An arginine on a β-strand, with a tyrosine a few residues before it and a glycine just after, marks the site considered here on a DUF6968 domain-containing protein from unclassified Hyphomicrobiales. A helix and nearby loops complete the surface.

Target sequence: MTQDTFDAICEWEFIERSGKTVTVRMGRPIFDPKTEGWGCESEIVGLAQGTKYRARGTDPFQAVIMAMERFRVIFEQEEGSYTSPPGGSSPYFVFPRYIPTVYGTDVHERITKLVEREIQKVEDEWTRRWEESQRKRNK

Starting binder, a 64-residue minibinder: MLSKEEKKEVIKIAKKGYKNNNMVLAVKAAALLKANETGDEEKYKKYKKHLEELFKEEAKEILS

Backbone model:
Amino acid sequence: MTQDTFDAICEWEFIERSGKTVTVRMGRPIFDPKTEGWGCESEIVGLAQGTKYRARGTDPFQAVIMAMERFRVIFEQEEGSYTSPPGGSSPYFVFPRYIPTVYGTDVHERITKLVEREIQKVEDEWTRRWEESQRKRNK
Amino acid sequence: MLSKEEKKEVIKIAKKGYKNNNMVLAVKAAALLKANETGDEEKYKKYKKHLEELFKEEAKEILS
């Protein structure tokens, strides 16, 4: 039985509507010579699914991204609605979705273009609504 | 030369690693298959050992 604590470089509290609080903790990425990969300790204190787990990447940045992706997935599986005070940001916006690279560059680029197209549709609709609002105001 | 079945298996391993936030698993699996294809015995043994360690750690995480 080894020590289960780690020094977090990032800690952040989220609060559910009931008043329940949880604390997201992420450690410094550390090189693992046994696998020549990087590990990033991660946990969400207060959630049963948030037990300590070493997210792993082939470089230190990817290890951090994997830890944040884990946080996103755990919160998506939770029934409660969590926000961070004072701004009320949800975990959905704090931990953005990672577009996987395992399928190769061509697949990743294709998915990225789909996302960009959907964003453009939203921006076009916002522009249309703003222009309509200006026309009504100028009448 | 990698078989069609071996490429499919590499993708399955990569997806499992990604789902468990372990991209090292995916990369080491691909590297193992490449070392086998090129006949690089030293790299093959190295990457096989890395995969065994990753599976060992993953099993430990599931049980704890």
């Amino acid at each position: 039985m080894t020590q289960d604590t780690f020094d977090a470089i990032c800690e952040w509290e989220f609060i559910e509507r009931s008043g329940k609080t949880v604390t997201v903790r992420m450690g410094r990425p550390i090189f693992d010579p046994k696998t020549e990969g990087w590990g990033c300790e991660s946990e969400i204190v207060g959630l049963a699914q948030g037990t300590k787990y070493r997210a792993r990447g082939t470089d230190p940045f990817q290890a951090v991204i994997m830890a944040m992706e884990r946080f996103r997935v755990i919160f998506e599986q939770e029934e409660g609605s969590y926000t961070s005070p004072p701004g009320g940001s949800s975990p959905y916006f704090v931990f953005p979705r990672y577009i996987p690279t395992v399928y190769g560059t061509d697949v990743h680029e294709r998915i990225t273009k789909l996302v960009e197209r959907e964003i453009q549709k939203v921006e076009d609709e916002w522009t249309r609504r703003w222009e309509e609002s200006q026309r009504k105001r100028n009448k | 030369m990698l078989s069609k079945e071996e490429k499919k298996e590499v993708i399955k391993i990569a997806k499992k690693g990604y789902k468990n936030n372990n991209m090292v698993l995916a990369v080491k699996a691909a590297a193992l298959l490449k070392a086998n294809e090129t006949g690089d015995e030293e790299k093959y043994k190295k990457y096989k050992k890395h995969l065994e360690e990753l599976f060992k750690e993953e099993a430990k995480e599931i049980l704890s």

All structures, and every verdict on whether binding rises, falls or holds, come from computation rather than measurement. Each variant is built on and compared with the reference, the best design so far. Substitutions are always in the binder. The first reference is the starting design, which the modelling cannot place reliably on the target.

Asn22→Pro alters a binder loop residue that has no assignable contacts yet. Applied to this binder, it yields a looser predicted binder of the target. Proline stiffens a loop and removes a backbone NH, but with neither design reliably docked, the cause is unknown.

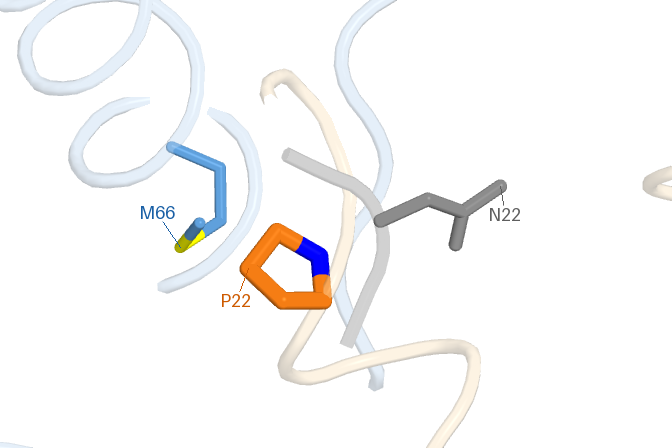
Asn22→Pro near target Met66, with the old binder overlaid on the new pose, the old side chain gray, the new one orange and target residues blue. Throughout, dashed lines are the polar contacts of just the one model drawn; only those that persist from model to model count as bonds in the text.

Asn22→Leu puts a hydrophobic side chain at the same position. The binder bearing it is predicted to underperform the reference. It too lacks a settled pose, so there are no contacts to interpret.

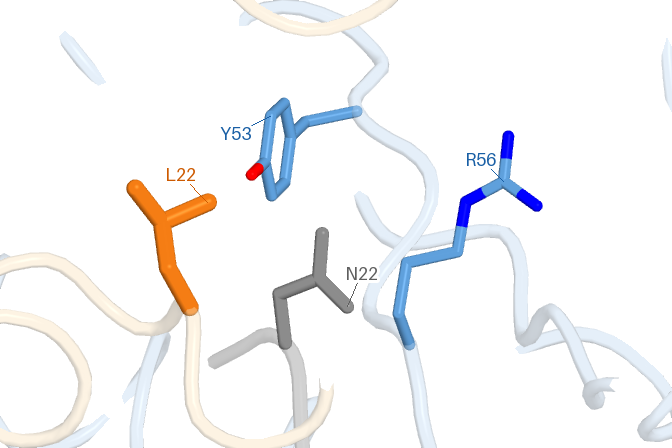
Asn22→Leu beside target Tyr53 and Arg56.

Tyr18→Thr + Lys28→Leu changes the binder's first and second helices, where contacts are likewise undefined. For this variant, binding probably deteriorates. The placement stays uncertain, and the two effects cannot be separated.

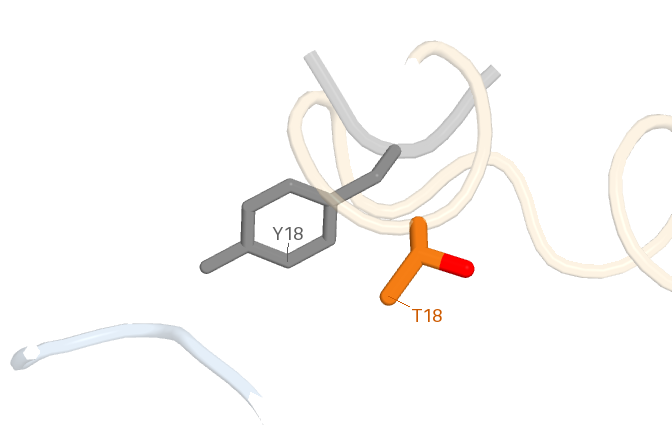
Tyr18→Thr, with the old binder overlaid on the new pose and no target residue near enough to show.

Asn21→Phe replaces another polar loop residue with no known partner. This substitution yields a tighter predicted binder and becomes the reference. A well-defined pose appears, in which Phe21 lies against the target's Tyr53, Met66, Glu69, Arg70 and Val73 and forms a backbone-to-backbone hydrogen bond with its Arg56. The ring probably anchors the loop by covering hydrophobic side chains and the aliphatic stems of the charged ones.

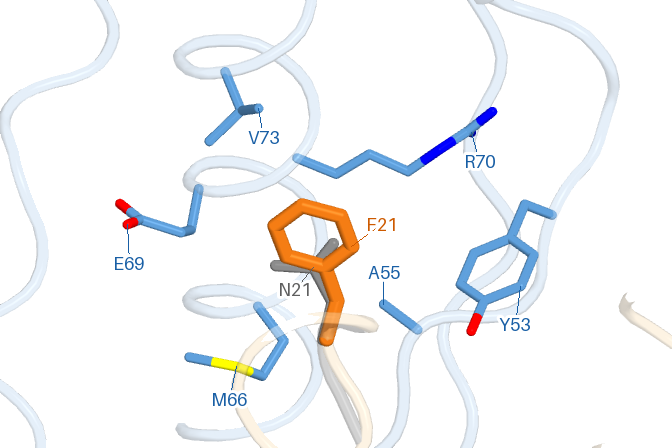
Asn21→Phe among target Tyr53, Met66, Glu69, Arg70 and Val73.

Phe21→Gly + Glu58→Asp removes that ring and shortens a third-helix glutamate that forms a salt bridge with target Arg56. The binder bearing both is predicted to fall far below the reference. It no longer has a dependable pose. Glycine leaves the hydrophobic patch uncovered and aspartate has less reach, so either could contribute.

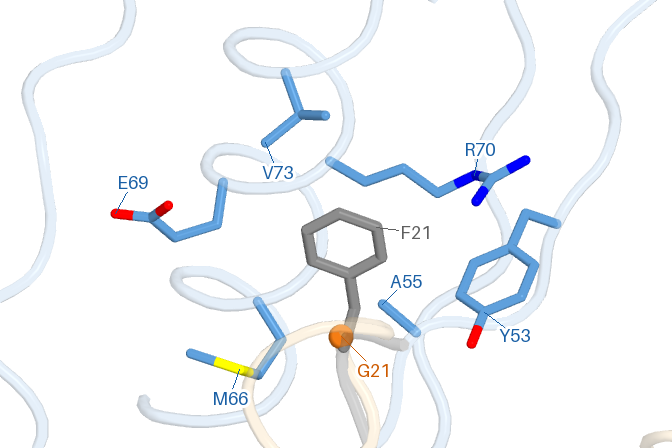
Phe21→Gly facing target Tyr53, Met66, Arg70 and Val73.

Glu61→Asp shortens a third-helix residue that makes no consistent contact in this reference. Binding probably persists about unchanged, and the reference stays. Asp61 finds no partner either. Elsewhere, the binder's Lys46 pairs with target Glu36 and its His50 meets target Thr35 and Glu36, without evident benefit.

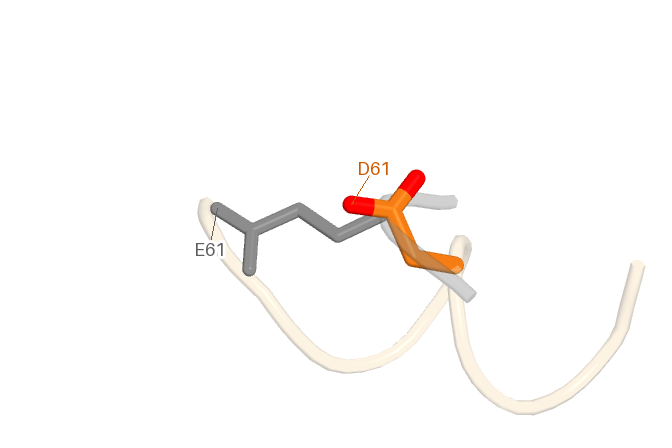
Glu61→Asp, with the old binder overlaid on the new pose and no target residue within range.

Val24→Glu changes a second-helix residue resting on target Arg56 and Gly57. Applied to this binder, it gives tighter predicted binding and is carried forward. Glu24 keeps those contacts, adds a salt bridge and a backbone hydrogen bond with Arg56, hydrogen-bonds to target Thr35, and reaches target Gly37 and Thr58. The binder's His50 also settles against target Thr35 and Glu36. Glutamate likely suits the spot because its stem still packs while its carboxylate meets polar partners that valine cannot satisfy.

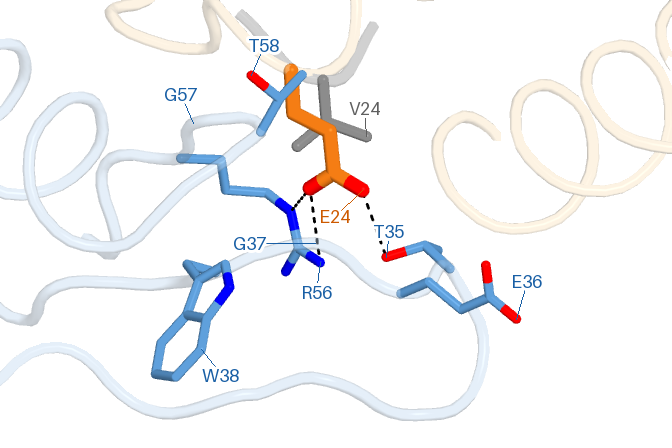
Val24→Glu with target Thr35, Gly37, Arg56, Gly57 and Thr58.

His50→Gln exchanges a third-helix residue that hydrogen-bonds to the backbone of target Thr35 and touches both Thr35 and Glu36. The variant is predicted to perform like the reference and is not kept. Gln50 preserves the Thr35 contacts and hydrogen-bonds to Glu36, suggesting that either polar side chain can do this job.

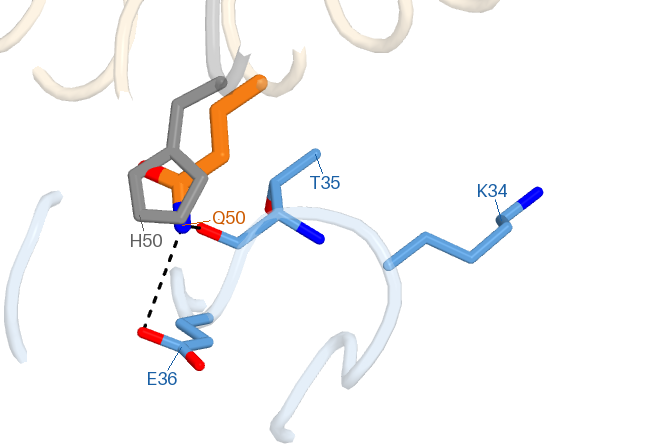
His50→Gln beside target Lys34, Thr35 and Glu36.

Ala14→Arg enlarges a first-helix residue that only grazes target Val102. For this variant, binding probably deteriorates sharply. No reliable pose remains. A long, charged side chain may not fit where alanine does, whether against the target or within the binder's own fold.

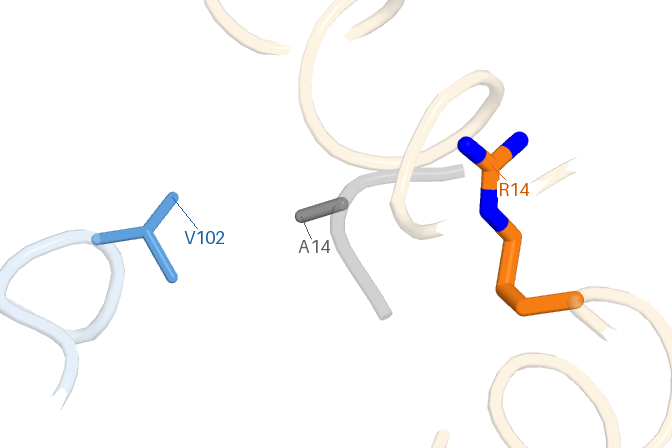
Ala14→Arg near target Val102, with the variant overlaid on the earlier pose.

Lys28→Leu, now alone, replaces a lysine that hydrogen-bonds to the backbone of target Thr35. It yields a looser predicted binder. Leu28 has no lasting contact, and the binder also loses the His50 bond to target Thr35, the Glu24 backbone bond to target Arg56, and Glu24's contact with target Thr58. Leucine's side chain cannot donate a hydrogen bond, and losing this one seems to loosen the neighbouring network.

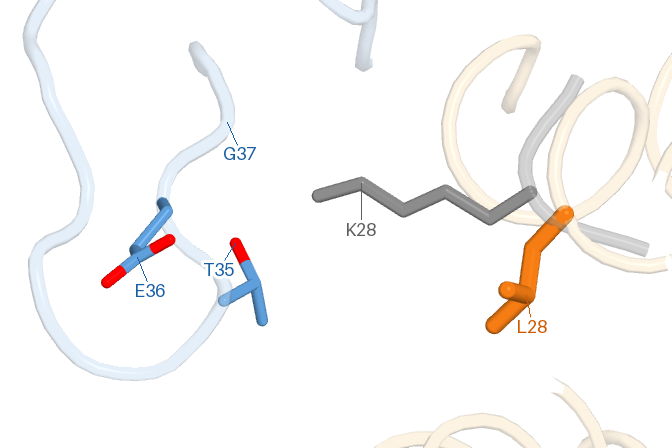
Lys28→Leu beside target Thr35, Glu36 and Gly37.

Val27→Thr + Glu53→Tyr alters a binder valine lying on target Thr58 and a binder glutamate that just brushes target Lys34 and Thr35. The binder bearing the pair is expected to match the reference, which stays. Thr27, similar in shape to valine, keeps its contact, and the new tyrosine lies more fully on Lys34 and Thr35. The binder's Glu61 gains a bond to the backbone of target Arg54, while His50 leaves target Glu36. Small gains and losses may cancel.

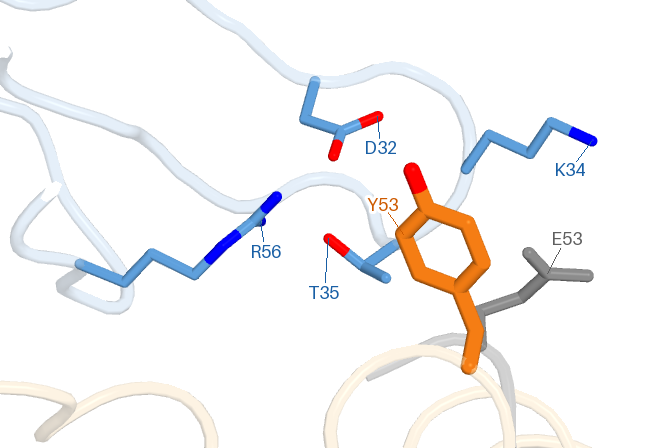
Glu53→Tyr with target Asp32, Lys34, Thr35 and Arg56.

Phe21→Gln + Glu24→Arg changes both the ring on the target's Met66 patch and the carboxylate paired with its Arg56. Binding probably deteriorates severely. The variant cannot be placed with confidence. Glutamine is a polar stand-in for the ring, and Arg24 would set one positive charge against another, though the share of each is unknown.

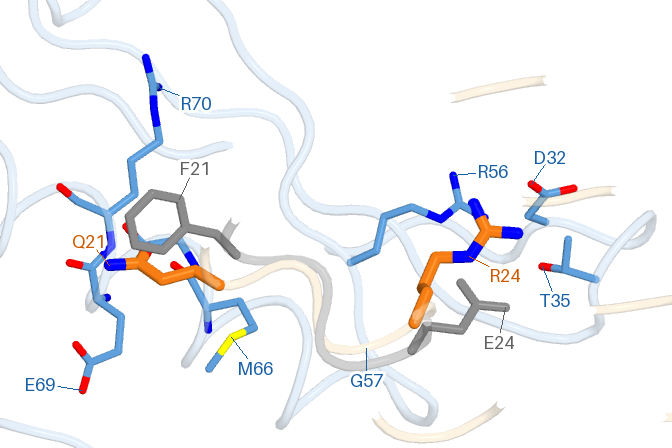
Phe21→Gln + Glu24→Arg overlaid on the earlier pose, near target Thr35, Arg56, Met66 and Arg70.

Asn22→Met + Leu54→Met replaces two binder residues that rest on target Arg56, the leucine also touching target Thr35. Together they yield a much looser predicted binder. The defined pose disappears. Packing around the arginine may depend on side-chain shape, but neither methionine is tested alone.

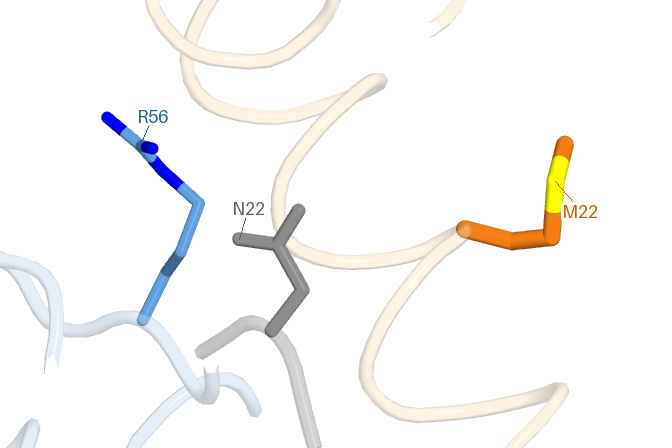
Asn22→Met near target Arg56, with the variant overlaid on the earlier pose.

Lys16→Leu + Glu61→Gln changes a first-helix lysine with no regular target contact and a glutamate that, in the current reference, leans on target Tyr53. The binder bearing both is predicted to outperform the reference by a wide margin and replaces it. Gln61 packs against target Tyr53 and Arg54 and hydrogen-bonds to the Arg54 backbone, while Leu16 stays out of the interface.

Other contacts shift too. The binder's Glu57 forms a salt bridge with target Arg56, despite nearing the like charge of target Asp32. Its Tyr18 moves from target Tyr98 and Pro100 to Val102, and Phe21 leaves target Tyr53. A neutral amide that can both donate and accept hydrogen bonds may suit the strand edge, and leucine may stabilize the binder's fold, but the gain belongs to the pair.

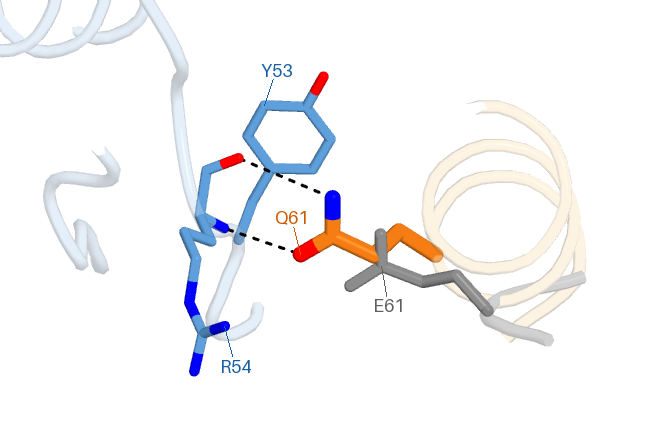
Glu61→Gln beside target Tyr53 and Arg54.

Phe21→Asn restores the original residue in place of the ring, which now contacts target Met66, Glu69, Arg70 and Val73. For this variant, binding probably weakens. Asn21 retains the backbone bond to target Arg56 and the first three contacts but does not reach Val73. The result supports a role for the ring's hydrophobic bulk, and the surviving pose suggests that the other accumulated substitutions now help hold the binder in place.

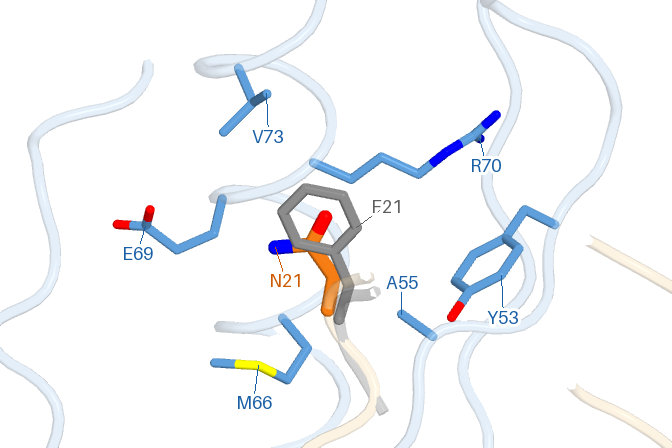
Phe21→Asn among target Met66, Glu69, Arg70 and Val73.

Glu58→Trp replaces a glutamate that now hydrogen-bonds to and lies against target Tyr53. Applied to this binder, it gives looser predicted binding. Trp58 hardly reaches the tyrosine, the binder's Tyr18 slips back from target Val102 to Tyr98 and Pro100, and Phe21 regains target Tyr53. The larger side chain apparently gives up a hydrogen bond without supplying useful packing.

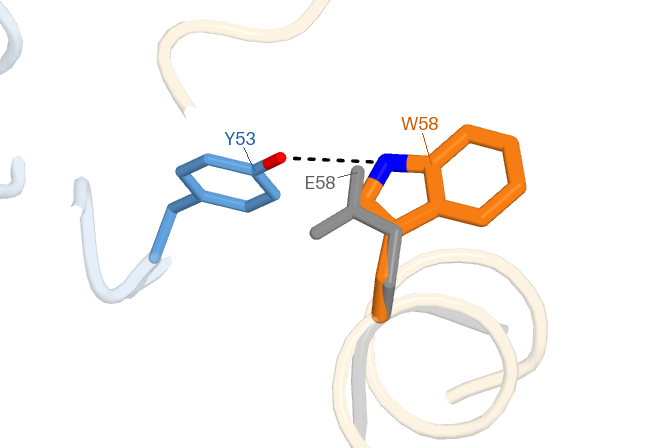
Glu58→Trp beside target Tyr53.

Ser3→Thr changes a residue near the binder's N-terminus that has no stable contact with the target. The binder bearing it is predicted to perform like the reference and is set aside. Thr3 also makes no contact, consistent with a neutral result for so conservative a change.

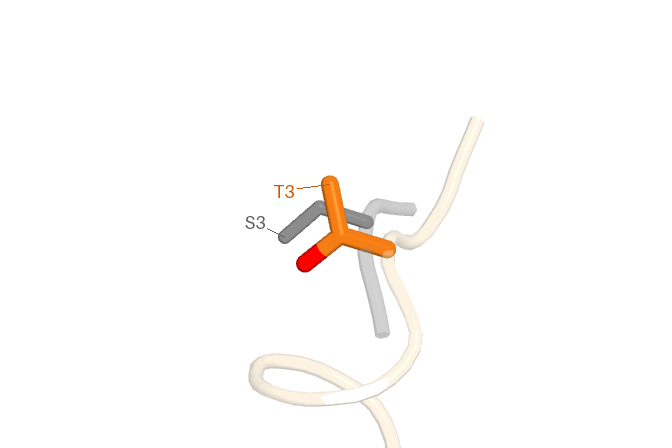
Ser3→Thr, with no target residue close enough to draw.

Glu52→Lys reverses the charge of a third-helix residue that does not engage the target. Binding probably stays about the same, and the reference is unchanged. Lys52 has no target partner either, so charge here appears to matter little.

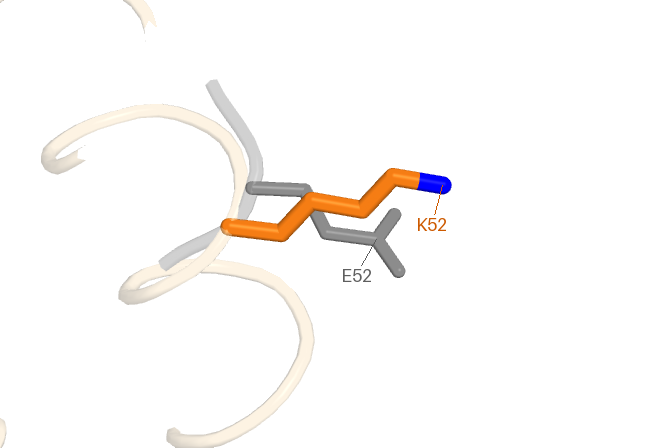
Glu52→Lys, with no target residue nearby.

Leu25→Met + Glu52→Lys combines that reversal with a change at a second-helix position that also lacks steady contacts. The pair yields a binder predicted to be equivalent to the reference and is not adopted. Neither new residue engages the target. The salt bridge from binder Lys46 to target Glu36 disappears at no apparent cost, suggesting that it is peripheral.

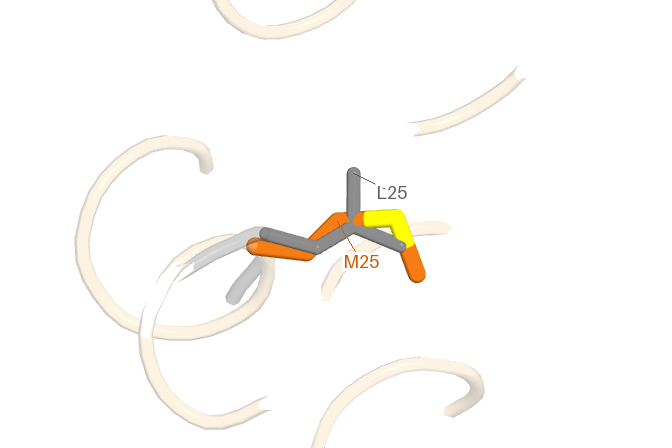
Leu25→Met, with no target residue in the close-up.

The best design overall carries Lys16→Leu + Asn21→Phe + Val24→Glu + Glu61→Gln. It has a confidently modelled interface and is predicted to bind far better than the starting design.

Final binder: MLSKEEKKEVIKIAKLGYKNFNMELAVKAAALLKANETGDEEKYKKYKKHLEELFKEEAKQILS

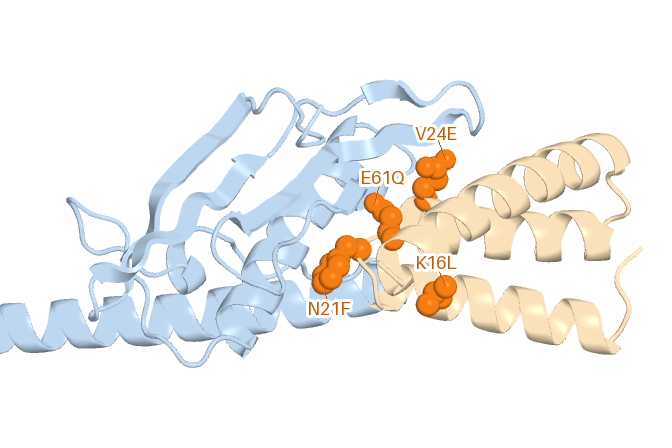
The final complex, with the target pale blue, the binder pale orange and side chains that differ from the start as orange spheres.

The predictions favor a binder organized around target Arg56. Binder residues 21, 23 and 24 hydrogen-bond to its backbone, Asn22 and Leu54 pack against it, and Glu24 and Glu57 pair with its charge. Position 24 does better with glutamate than with valine. Position 21 does best, among the residues tried, with an aromatic ring covering the target's Met66, Glu69, Arg70 and Val73, beside binder Met23 on target Gln62 and Met66.

On the flanks, the predictions favor hydrogen-bonding side chains. Toward target Thr35, these are lysine at binder position 28 and histidine or glutamine at 50. Toward target Tyr53 and Arg54, they are glutamate at 58 and glutamine at 61, the latter supported only together with Leu16. Binder positions 3, 25 and 52 tolerate the changes tried.

The models argue against a small or polar residue at binder position 21, arginine in place of the small Ala14, and hydrophobic replacements for the hydrogen-bonding Lys28 and Glu58. Asn22 is best left alone, since every variant that replaces it has weaker predicted binding. Arginine at 24 and methionine at 54 also warrant caution, although each appears only alongside another substitution.